Designing a minibinder for a DnaJ C-terminal domain protein from Pseudomonas

What should a small protein do when the surface it must hold has an arginine in its midst, long, polar and positively charged, with nonpolar neighbors on either side? That is the puzzle here. The target is the DnaJ C-terminal domain-containing protein from Pseudomonas, or possibly one domain of it. Proteins of the DnaJ family are co-chaperones that work with Hsp70. The binder is a minibinder of 90 residues.

The target sequence: VKTPAGVADGERIRLKAQGAPGIGGGANGDLYLIIKFAPHARFEVDGENLVINLPLAPWELALGTEVAVPTLTGKINLKVPAGSQNGQRMRAKGHGLLNKAGQRGYLFVQLKAVMPKVADDEVKALWQELAQKAAFNPRENF

The starting binder sequence: GNSNLVNLAPAEPKKELKALKKRFKTASLHGLYQVRQRLKDFIEMTKHEIADPDALSKKERKEQKKLLKQAKKLLKKVKKRIKKKEKEQQ

The two are predicted to dock like this:
């Protein structure tokens, strides 16, 4: 397996090659390189592109936020727009892998909502107030 | 400073704009405020991609310019409808 250009020593990228059944099928379609950034998120490779999951609080999705994320070339601050939704995929050009033409692919960012624990009565009351004022049916088309 | 700030863009900008057009058709005043803000963000993100000489191929740039024009037209319609509904609630 050829290490992608621009990957520092000790970095690993999980490669998801298309084609043959998984490792057990004997085909060499799936190779896993894991990039370790301590403390870092794992990147998944899709061709020239990188994919990460970005965990966000419900209010960060609703209001927008700036989040520091490690990349192959250093830390960047991602601006998440207000009104974003769980499962939405965003892109940032130029933060992927180098191709043969010397251009970098995209960093795809999958937004993932993460719920806080309700630790005390004050926080519980805030959630109850939100539920009343922002009521909706998330299962309308269930 | 924010020297390393990276603006995200929708992975599927055509689909995003289509969804905003659909929401606009039936939105309440509250929904229209949300659509307005989302369109402003979409326009800003699209302008940044177009302005970067290395971000897009010639074909991609042409497509994004077309989407930018459509988004600006929709924003004008949204702003006009917001003003109308606000007067109706006075």
């Amino acid at each position: 397996v050829k290490t992608p250009a621009g990957v520092a020593d000790g970095e690993r990228i999980r490669l998801k090659a298309q084609g043959a059944p998984g490792i057990g099928g004997g085909a060499n379609g799936d190779l896993y390189l894991i990039i370790k950034f301590a403390p870092h998120a794992r990147f998944e490779v899709d061709g020239e592109n990188l994919v990460i999951n970005l965990p966000l609080a419900p209010w960060e999705l609703a209001l927008g936020t700036e989040v520091a994320v490690p990349t192959l070339t250093g830390k960047i601050n991602l601006k998440v727009p207000a009104g974003s939704q769980n499962g939405q995929r965003m892109r940032a050009k130029g933060h992927g892998l180098l191709n043969k033409a010397g251009q970098r692919g995209y960093l795809f960012v999958q937004l993932k909502a993460v719920m806080p624990k309700v630790a005390d009565d004050e926080v519980k009351a805030l959630w109850q107030e939100l539920a009343q004022k922002a009521a909706f049916n998330p299962r309308e088309n269930f | 400073g924010n020297s390393n700030l990276v603006n995200l863009a929708p992975a599927e900008p055509k689909k995003e704009l289509k969804a905003l057009k659909k929401r606009f058709k039936t939105a309440s005043l509250h929904g229209l405020y949300q659509v307005r803000q989302r369109l402003k963000d979409f326009i800003e993100m699209t302008k940044h991609e177009i302005a970067d000489p290395d971000a897009l191929s010639k074909k991609e740039r042409k497509e994004q310019k077309k989407l930018l024009k459509q988004a600006k037209k929709l924003l004008k319609k949204v702003k006009k409808r917001i003003k109308k509904k606000e007067k109706e609630q006075q």

The arginine is the target's R91. It shares a strand with Q88, R89, M90, A92 and K93. A second strand offers I76, N77, L78 and K79, and a loop runs through P81, A82, G83, S84 and Q85. The site is thus a mixture of greasy patches, positive charges and exposed backbone. The binder has a long opening loop, then three helices joined by loops.

The structures and the verdicts on binding alike are computed by a prediction model, and none has been measured in a laboratory. Each candidate applies its changes to the parent sequence, meaning the best design so far. Try to guess each answer before reading it.

1. Q: The first candidate makes E16D/D41N. Position 16 lies in the binder's helix 1 and position 41 in helix 2. One change shortens an acid, and the other replaces an acid with a neutral amide. What happens?
A: Computed binding goes up by a large margin, and D16 and N41 both enter the parent sequence. The starting design has no reliable predicted pose, so there are no old contacts to compare. In the new pose, N41 rests against the target's P81, and its side chain hydrogen-bonds to the backbone of A82. D16 has no lasting contact with the target. N41 may matter more, since it is the one at the interface, but the two changes arrive together and neither can be given the credit.

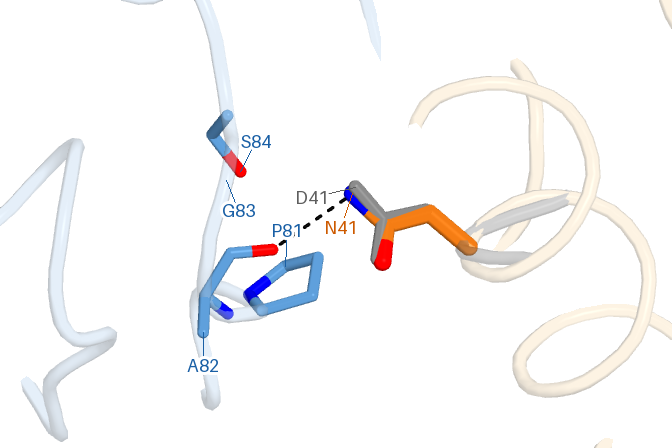
Close-up of D41N with the old binder laid onto the new pose, old side chain gray, new one orange, and target residues P81, A82, G83 and S84 blue. Here and below, any dashes link polar atoms that lie close in one sampled model; the text follows the consensus of the predictions, so the two can differ.

2. Q: Now the opening loop. The candidate N4H/V6F puts an aromatic ring at each of two positions. Does the site welcome them?
A: The pair is predicted to weaken binding. In the parent sequence, the N4 side chain hydrogen-bonds to the backbone of the target's K75, and N4 also pairs backbone to backbone with N77. H4 keeps only a slight touch on N77. V6 packs against I76, L78 and H95; F6 keeps the first two but loses H95, while its backbone pairing with N77 and K79 survives. The lost polar contacts at position 4 may explain part of the drop, though the changes are not separated.

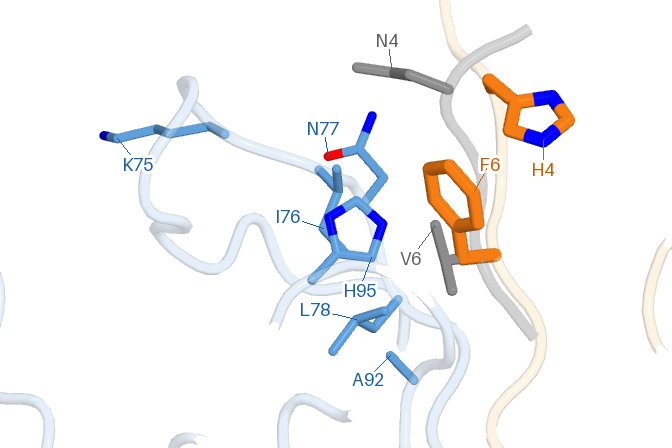
Close-up of V6F and N4H, with target residues K75, I76, N77, L78, A92 and H95.

3. Q: The candidate P13L/A55K touches the start of helix 1 and the loop between helices 2 and 3. Can a leucine and a lysine serve here?
A: Together they are predicted to be strongly deleterious, and the model no longer settles on a pose it trusts. In the parent sequence, P13 packs against the target's R91, and the backbone of A55 hydrogen-bonds to K93. A lysine at 55 brings a positive charge close to the positive K93, so repulsion is a plausible contributor. What L13 does by itself remains open.

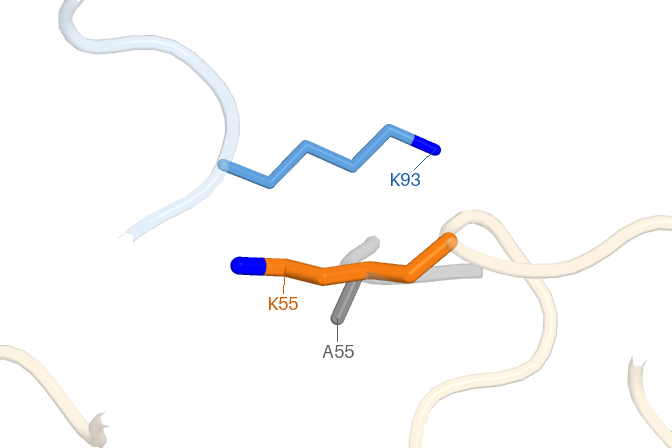
Close-up of A55K beside target residue K93.

4. Q: Suppose position 13 becomes acidic instead, with a slightly larger residue at 9. How does the candidate A9V/P13D fare?
A: Computed binding goes down sharply, again with no dependable pose. A9 normally pairs backbone to backbone with the target's R91, and P13 packs on that same arginine. On charge alone, D13 ought to suit R91, so the contacts do not explain this result, and the candidate cannot say which change does the harm.

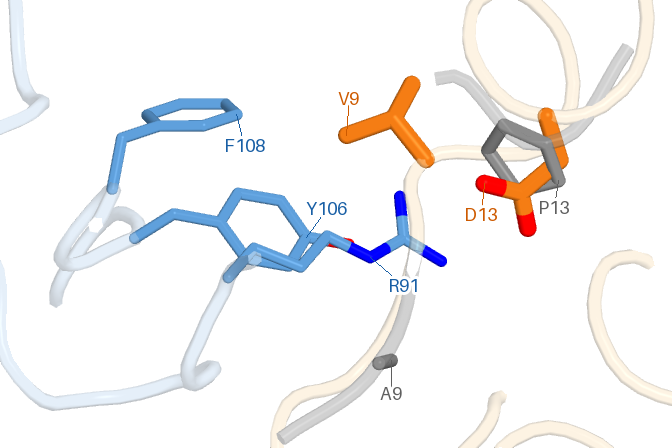
Close-up of A9V and P13D, the variant laid onto the earlier design's pose, with target residues R91, Y106 and F108.

5. Q: The candidate V6F/A9E/A55H returns to phenylalanine at 6, and adds an acid at 9 and a histidine at 55. Does an acid near R91 pay off?
A: Not in this company: the set is predicted to weaken binding greatly. Yet the pose looks busy. E9 keeps the backbone pairing with R91 and adds a salt bridge to it. H55 keeps its backbone hydrogen bond to K93 and also packs there. Nearby, L5 gains packing on L78, and A11 gains a backbone hydrogen bond to R91. The visible loss is at position 6, where F6 holds I76 and H95 but gives up L78. That seems small for so large a fall, so the contacts leave it largely unexplained.

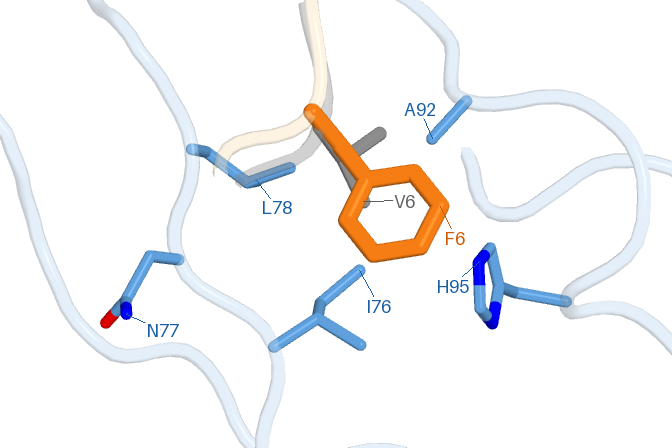
Close-up of V6F, with target residues I76, N77, L78, A92 and H95.

6. Q: The candidate N2P/P10V/E60F moves a proline into position 2, removes one from position 10, and swaps an acid in helix 3 for a phenylalanine. What is the verdict?
A: Strongly deleterious, by prediction, with the confident pose gone. Before the changes, N2 lightly touches the target's N77, the backbone of P10 hydrogen-bonds to R91, and E60 lies close to K93. F60 has no negative charge to offer that lysine, which may be part of the trouble. The roles of P2 and V10 stay unresolved.

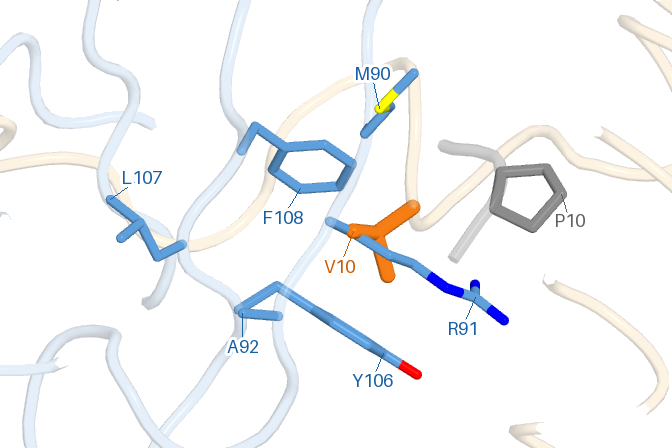
Close-up of P10V, the variant laid onto the earlier design's pose, with target residues M90, R91, A92, Y106, L107 and F108.

7. Q: What about gentler chemistry at 9, in the candidate N2E/A9N/A55M?
A: It is predicted to be deleterious, though less severely than the last one. N9 keeps the backbone pairing with the target's R91. M55 keeps its backbone hydrogen bond to K93 and adds packing on that residue. E2 loses the faint contact that N2 had with N77. So little is lost that the contacts do not account for the decline.

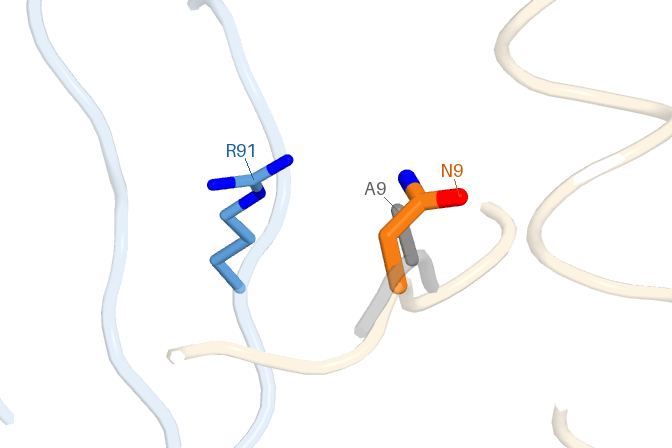
Close-up of A9N beside target residue R91.

8. Q: The candidate L8W/A9F/S28Y installs three large aromatic residues, two in the opening loop and one in the loop between helices 1 and 2. Is there room?
A: Computed binding goes down heavily, and no pose can be trusted. In the parent sequence, L8 nestles against the target's L78, M90 and A92, A9 pairs its backbone with R91, and the S28 side chain hydrogen-bonds to E140. Sheer size is a reasonable suspect, since all three new side chains are much bulkier than the ones they replace.

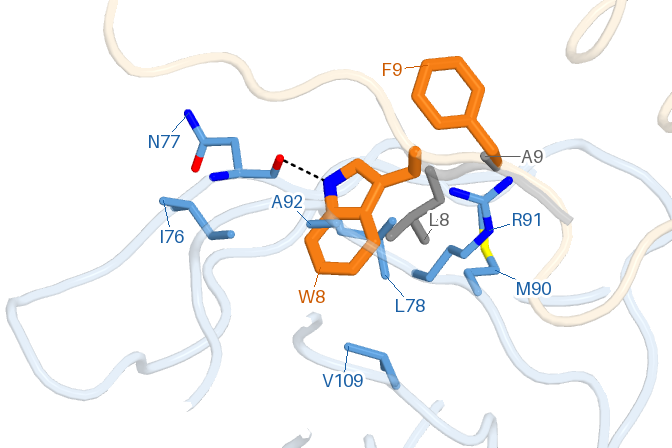
Close-up of L8W and A9F, with target residues I76, N77, L78, M90, R91, A92 and V109.

9. Q: Then try the mildest swap, leucine to isoleucine, twice: the candidate L8I/L56I. Surely that is harmless?
A: It is predicted to weaken binding greatly. I8 still packs on the target's L78 and M90 but lets go of A92, and its neighbor V6 loses the backbone pairing with K79. Position 56, in the loop before helix 3, has the same slight contact with K93 before and after. Isoleucine is as greasy as leucine, so nonpolar character alone probably does not satisfy position 8.

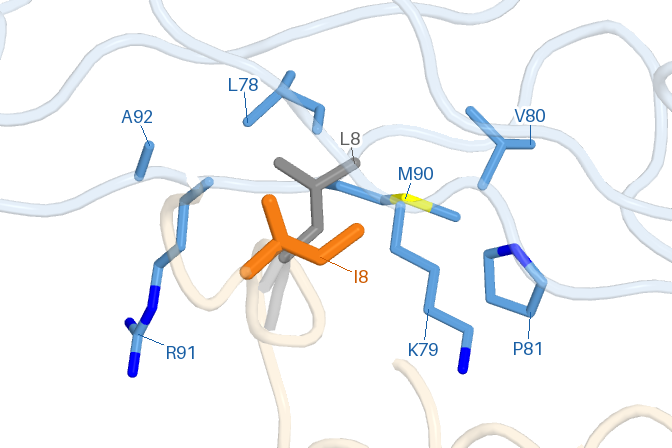
Close-up of L8I, with target residues L78, K79, V80, P81, M90, R91 and A92.

10. Q: The candidate N4Q/L8K/Q37T lengthens one amide, puts a charge at 8, and shortens a polar residue in helix 2. What do you expect?
A: The prediction is a large loss of binding, with no reliable pose. Gone are N4's hydrogen bonds to K75 and N77, L8's packing on L78, M90 and A92, and the contacts of Q37, whose side chain hydrogen-bonds to the backbone of A82 while resting on G83. A charged lysine is a poor match for a nonpolar patch, which probably hurts, but three changes share the blame.

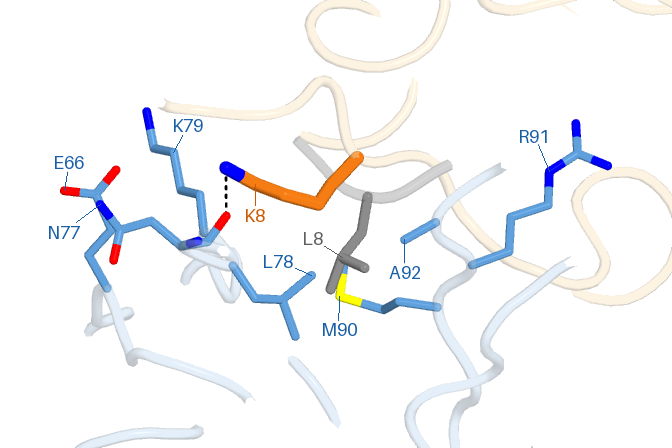
Close-up of L8K, with target residues E66, N77, L78, K79, M90, R91 and A92.

11. Q: Next comes L5R/A9D/N41Y. Two positions in the opening loop become charged, and N41 in helix 2 becomes a tyrosine. Does the site adapt?
A: No; this candidate is predicted to be strongly deleterious, and its pose is not dependable. L5 had packed on the target's E66 and N77, A9 had paired with the backbone of R91, and N41 had held P81 and the backbone of A82. Tyrosine is far larger than asparagine and may not fit where N41 sat. The separate effects of R5 and D9 cannot be read from this result.

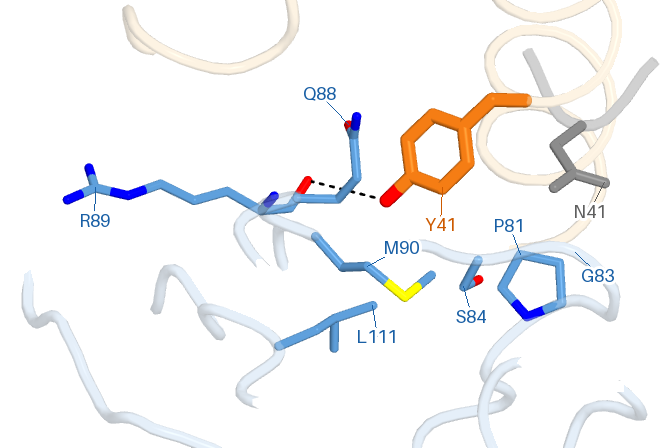
Close-up of N41Y, with target residues P81, G83, S84, Q88, R89, M90 and L111.

12. Q: The candidate N4S/L8V trims both side chains. Is smaller safer?
A: Computed binding goes down by a wide margin. S4 keeps only a light touch on the target's N77, losing the bond to the K75 backbone. V8 packs on L78, M90 and R91 but no longer on A92, and V6 again loses its backbone pairing with K79. Valine is shorter than leucine, which may be why A92 is lost. How much belongs to position 4 is unknown.

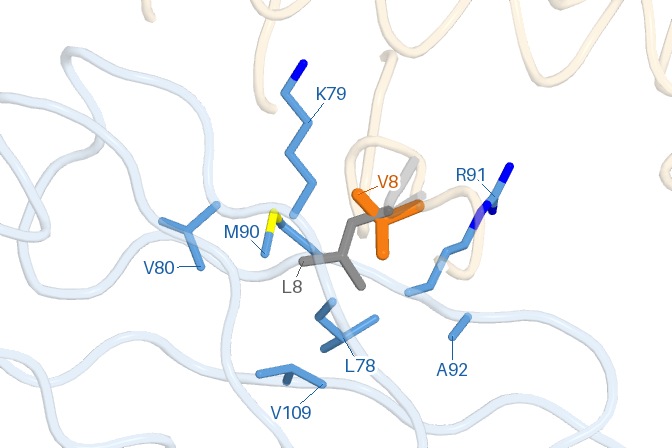
Close-up of L8V, with target residues L78, K79, V80, M90, R91, A92 and V109.

13. Q: Consider A11F/A55Y, two alanines exchanged for aromatic residues. Can they find something to stack on?
A: They are predicted to weaken binding severely, and the confident pose disappears. A11 pairs backbone to backbone with the target's R89 and packs on R89, M90 and F108, while the backbone of A55 hydrogen-bonds to K93. Phenylalanine is much larger than alanine, so crowding at position 11 is a likely, though unisolated, cause.

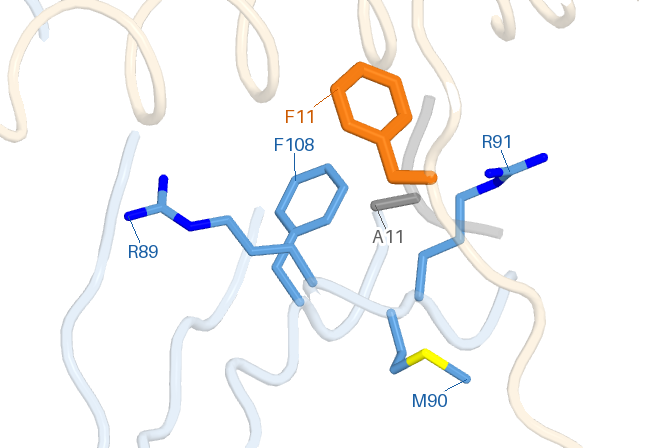
Close-up of A11F, with target residues R89, M90, R91 and F108.

14. Q: In N2K/V6L, position 6 stays aliphatic but grows. Does extra grease help?
A: The pair is predicted to be deleterious, though not drastically. L6 packs on the target's I76, L78 and H95 as V6 did, and reaches A92 as well. But its backbone now pairs only with N77, not with K79. K2 loses the slight contact with N77. The added packing evidently does not make up for whatever is lost, perhaps that backbone pairing.

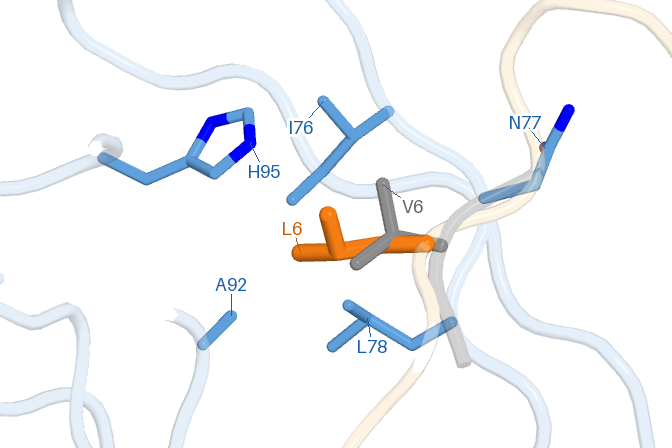
Close-up of V6L, with target residues I76, N77, L78, A92 and H95.

15. Q: The candidate L8P/A9G/A11G strips three side chains in the opening loop down to a proline and two glycines. What does the model make of that?
A: It is predicted to strengthen binding, a plain gain, and P8, G9 and G11 join the parent sequence. P8 packs on the target's L78, K79 and M90, trading A92 for K79. G9 keeps the backbone pairing with R91. G11 keeps its pairing with R89 but drops the packing on R89, M90 and F108. Elsewhere, H30 loses packing on F136, and A55 loses its hydrogen bond to K93. More contacts vanish than appear, so the tally does not explain the gain, and no single change can claim it.

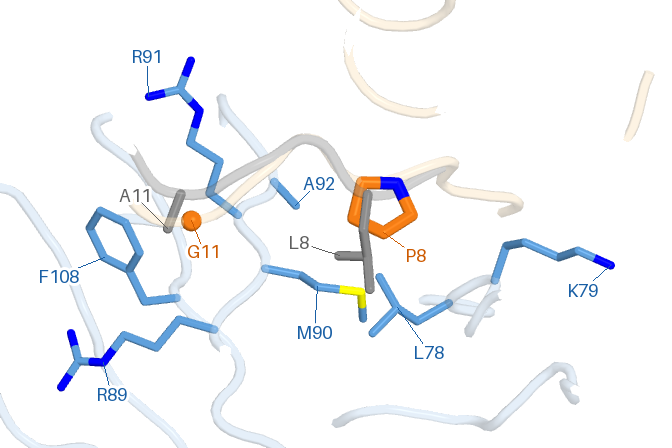
Close-up of L8P and A11G, with target residues L78, K79, R89, M90, R91, A92 and F108.

16. Q: On this new parent sequence, the candidate N4V/S28T/M45F makes one polar residue greasy, adds a methyl group at 28, and puts a ring in helix 2. Better still?
A: Computed binding goes down steeply. Locally, little looks wrong. V4 gains a backbone pairing with the target's N77, T28 keeps the hydrogen bond to E140 and packs there too, F45 still packs on P81 and M90, and H30 regains F136. The clear loss is farther off, where E60 gives up its salt bridge with K93. Losing that pairing of opposite charges may contribute.

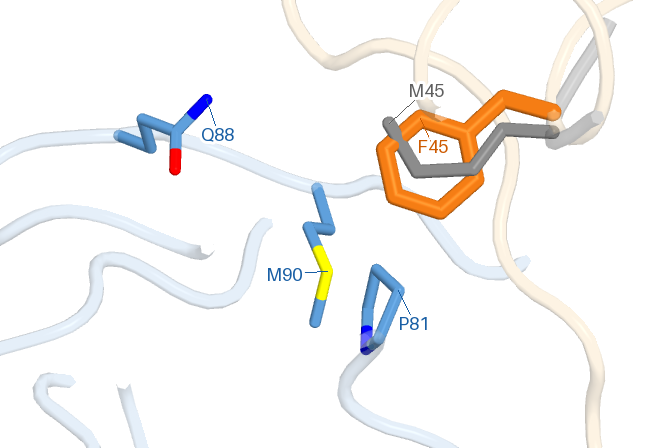
Close-up of M45F, with target residues P81, Q88 and M90.

17. Q: The candidate N4K/V35I/L56D changes the opening loop, helix 2 and the loop before helix 3. Does an acid at 56 find the nearby positive charges?
A: The set is predicted to be neutral, so the parent sequence stays as it is. L56 had only grazed the target's R91, K93 and Y106, and D56 grazes Q103 instead. K4 keeps the light touch on N77, position 35 has no lasting contact either way, and H30 gains packing on F136. The changed positions all sit lightly on the target or away from it, which fits the flat result.

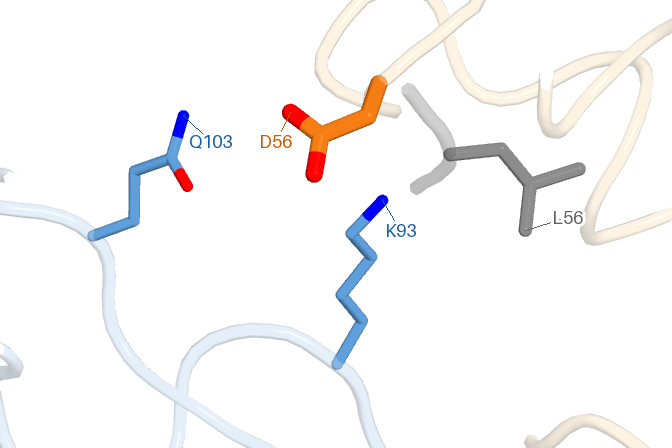
Close-up of L56D with the old binder laid onto the new pose, with target residues K93 and Q103.

18. Q: Finally, N7S/R38H/E49R alters the opening loop and two positions in helix 2, one of them from acid to base. What follows?
A: Binding is predicted to weaken greatly, with no trustworthy pose. N7 had touched the target's K79 lightly, and R38 had brushed G83, Q85 and Q88. E49 had formed a salt bridge with R91. R49 would set positive against positive there, a likely source of harm, although the other two changes are not ruled out.

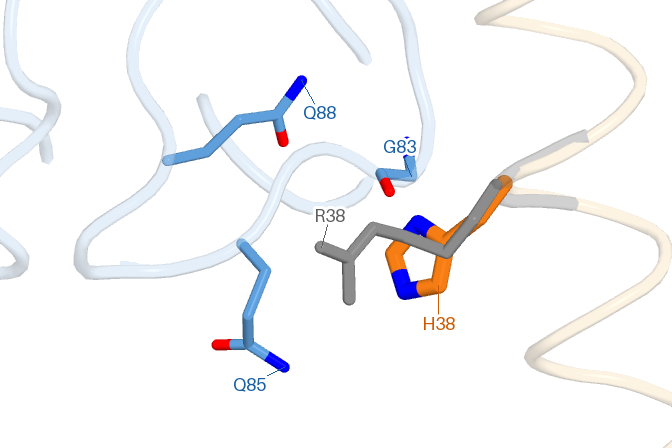
Close-up of R38H, the variant laid onto the earlier design's pose, with target residues G83, Q85 and Q88.

The best design overall is therefore the candidate that brought in L8P/A9G/A11G on top of E16D/D41N. It is predicted to bind far better than the starting sequence, in a confident pose. Whether it binds in reality is unknown.

The final binder sequence: GNSNLVNPGPGEPKKDLKALKKRFKTASLHGLYQVRQRLKNFIEMTKHEIADPDALSKKERKEQKKLLKQAKKLLKKVKKRIKKKEKEQQ

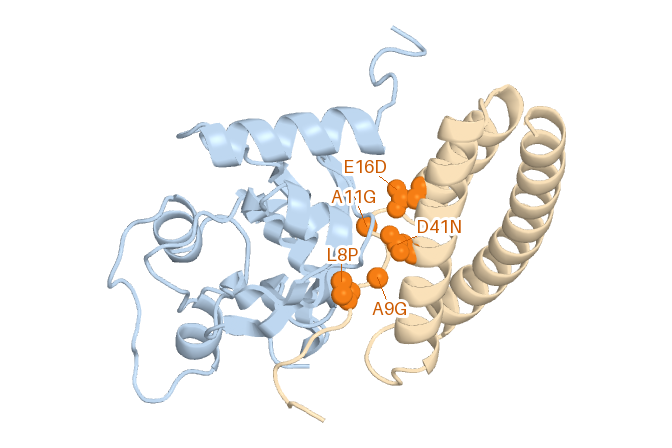
The whole final complex, with the target in pale blue, the binder in pale orange, and the side chains that differ from the start as orange spheres.

What does this target want from a binder? The predictions favor an opening loop that lies along the two strands and holds them largely through its backbone. V6 pairs with the target's N77 and K79, G9 and P10 bond to R91, and G11 pairs with R89. Side chains here do best when compact. At 6, valine outlasts phenylalanine and leucine. At 8, proline appears in the improved design, while tryptophan, lysine, isoleucine and valine all appear in poorer ones. At 9 and 11, glycine is favored over every larger residue tried. All of these came with other changes, so they are leanings rather than proofs.

L5 adds nonpolar packing on E66 and N77, and P13 packs on R91; the replacements tried at each fell in failing sets. In helix 2, small or medium polar side chains suit the target's loop: Q37 and N41 both bond to the backbone of A82, and M45 packs on P81 and M90. S28 offers a hydrogen bond to E140.

For the positive charges, the predictions favor acids in the helices, E49 facing R91 and E60 facing K93. An acid is no guarantee elsewhere, since the set containing E9 fell despite its new salt bridge. The things to avoid, as far as these predictions reach, are bulky aromatics in the opening loop, positive charge facing R91 or K93, and the assumption that more contacts must mean stronger binding.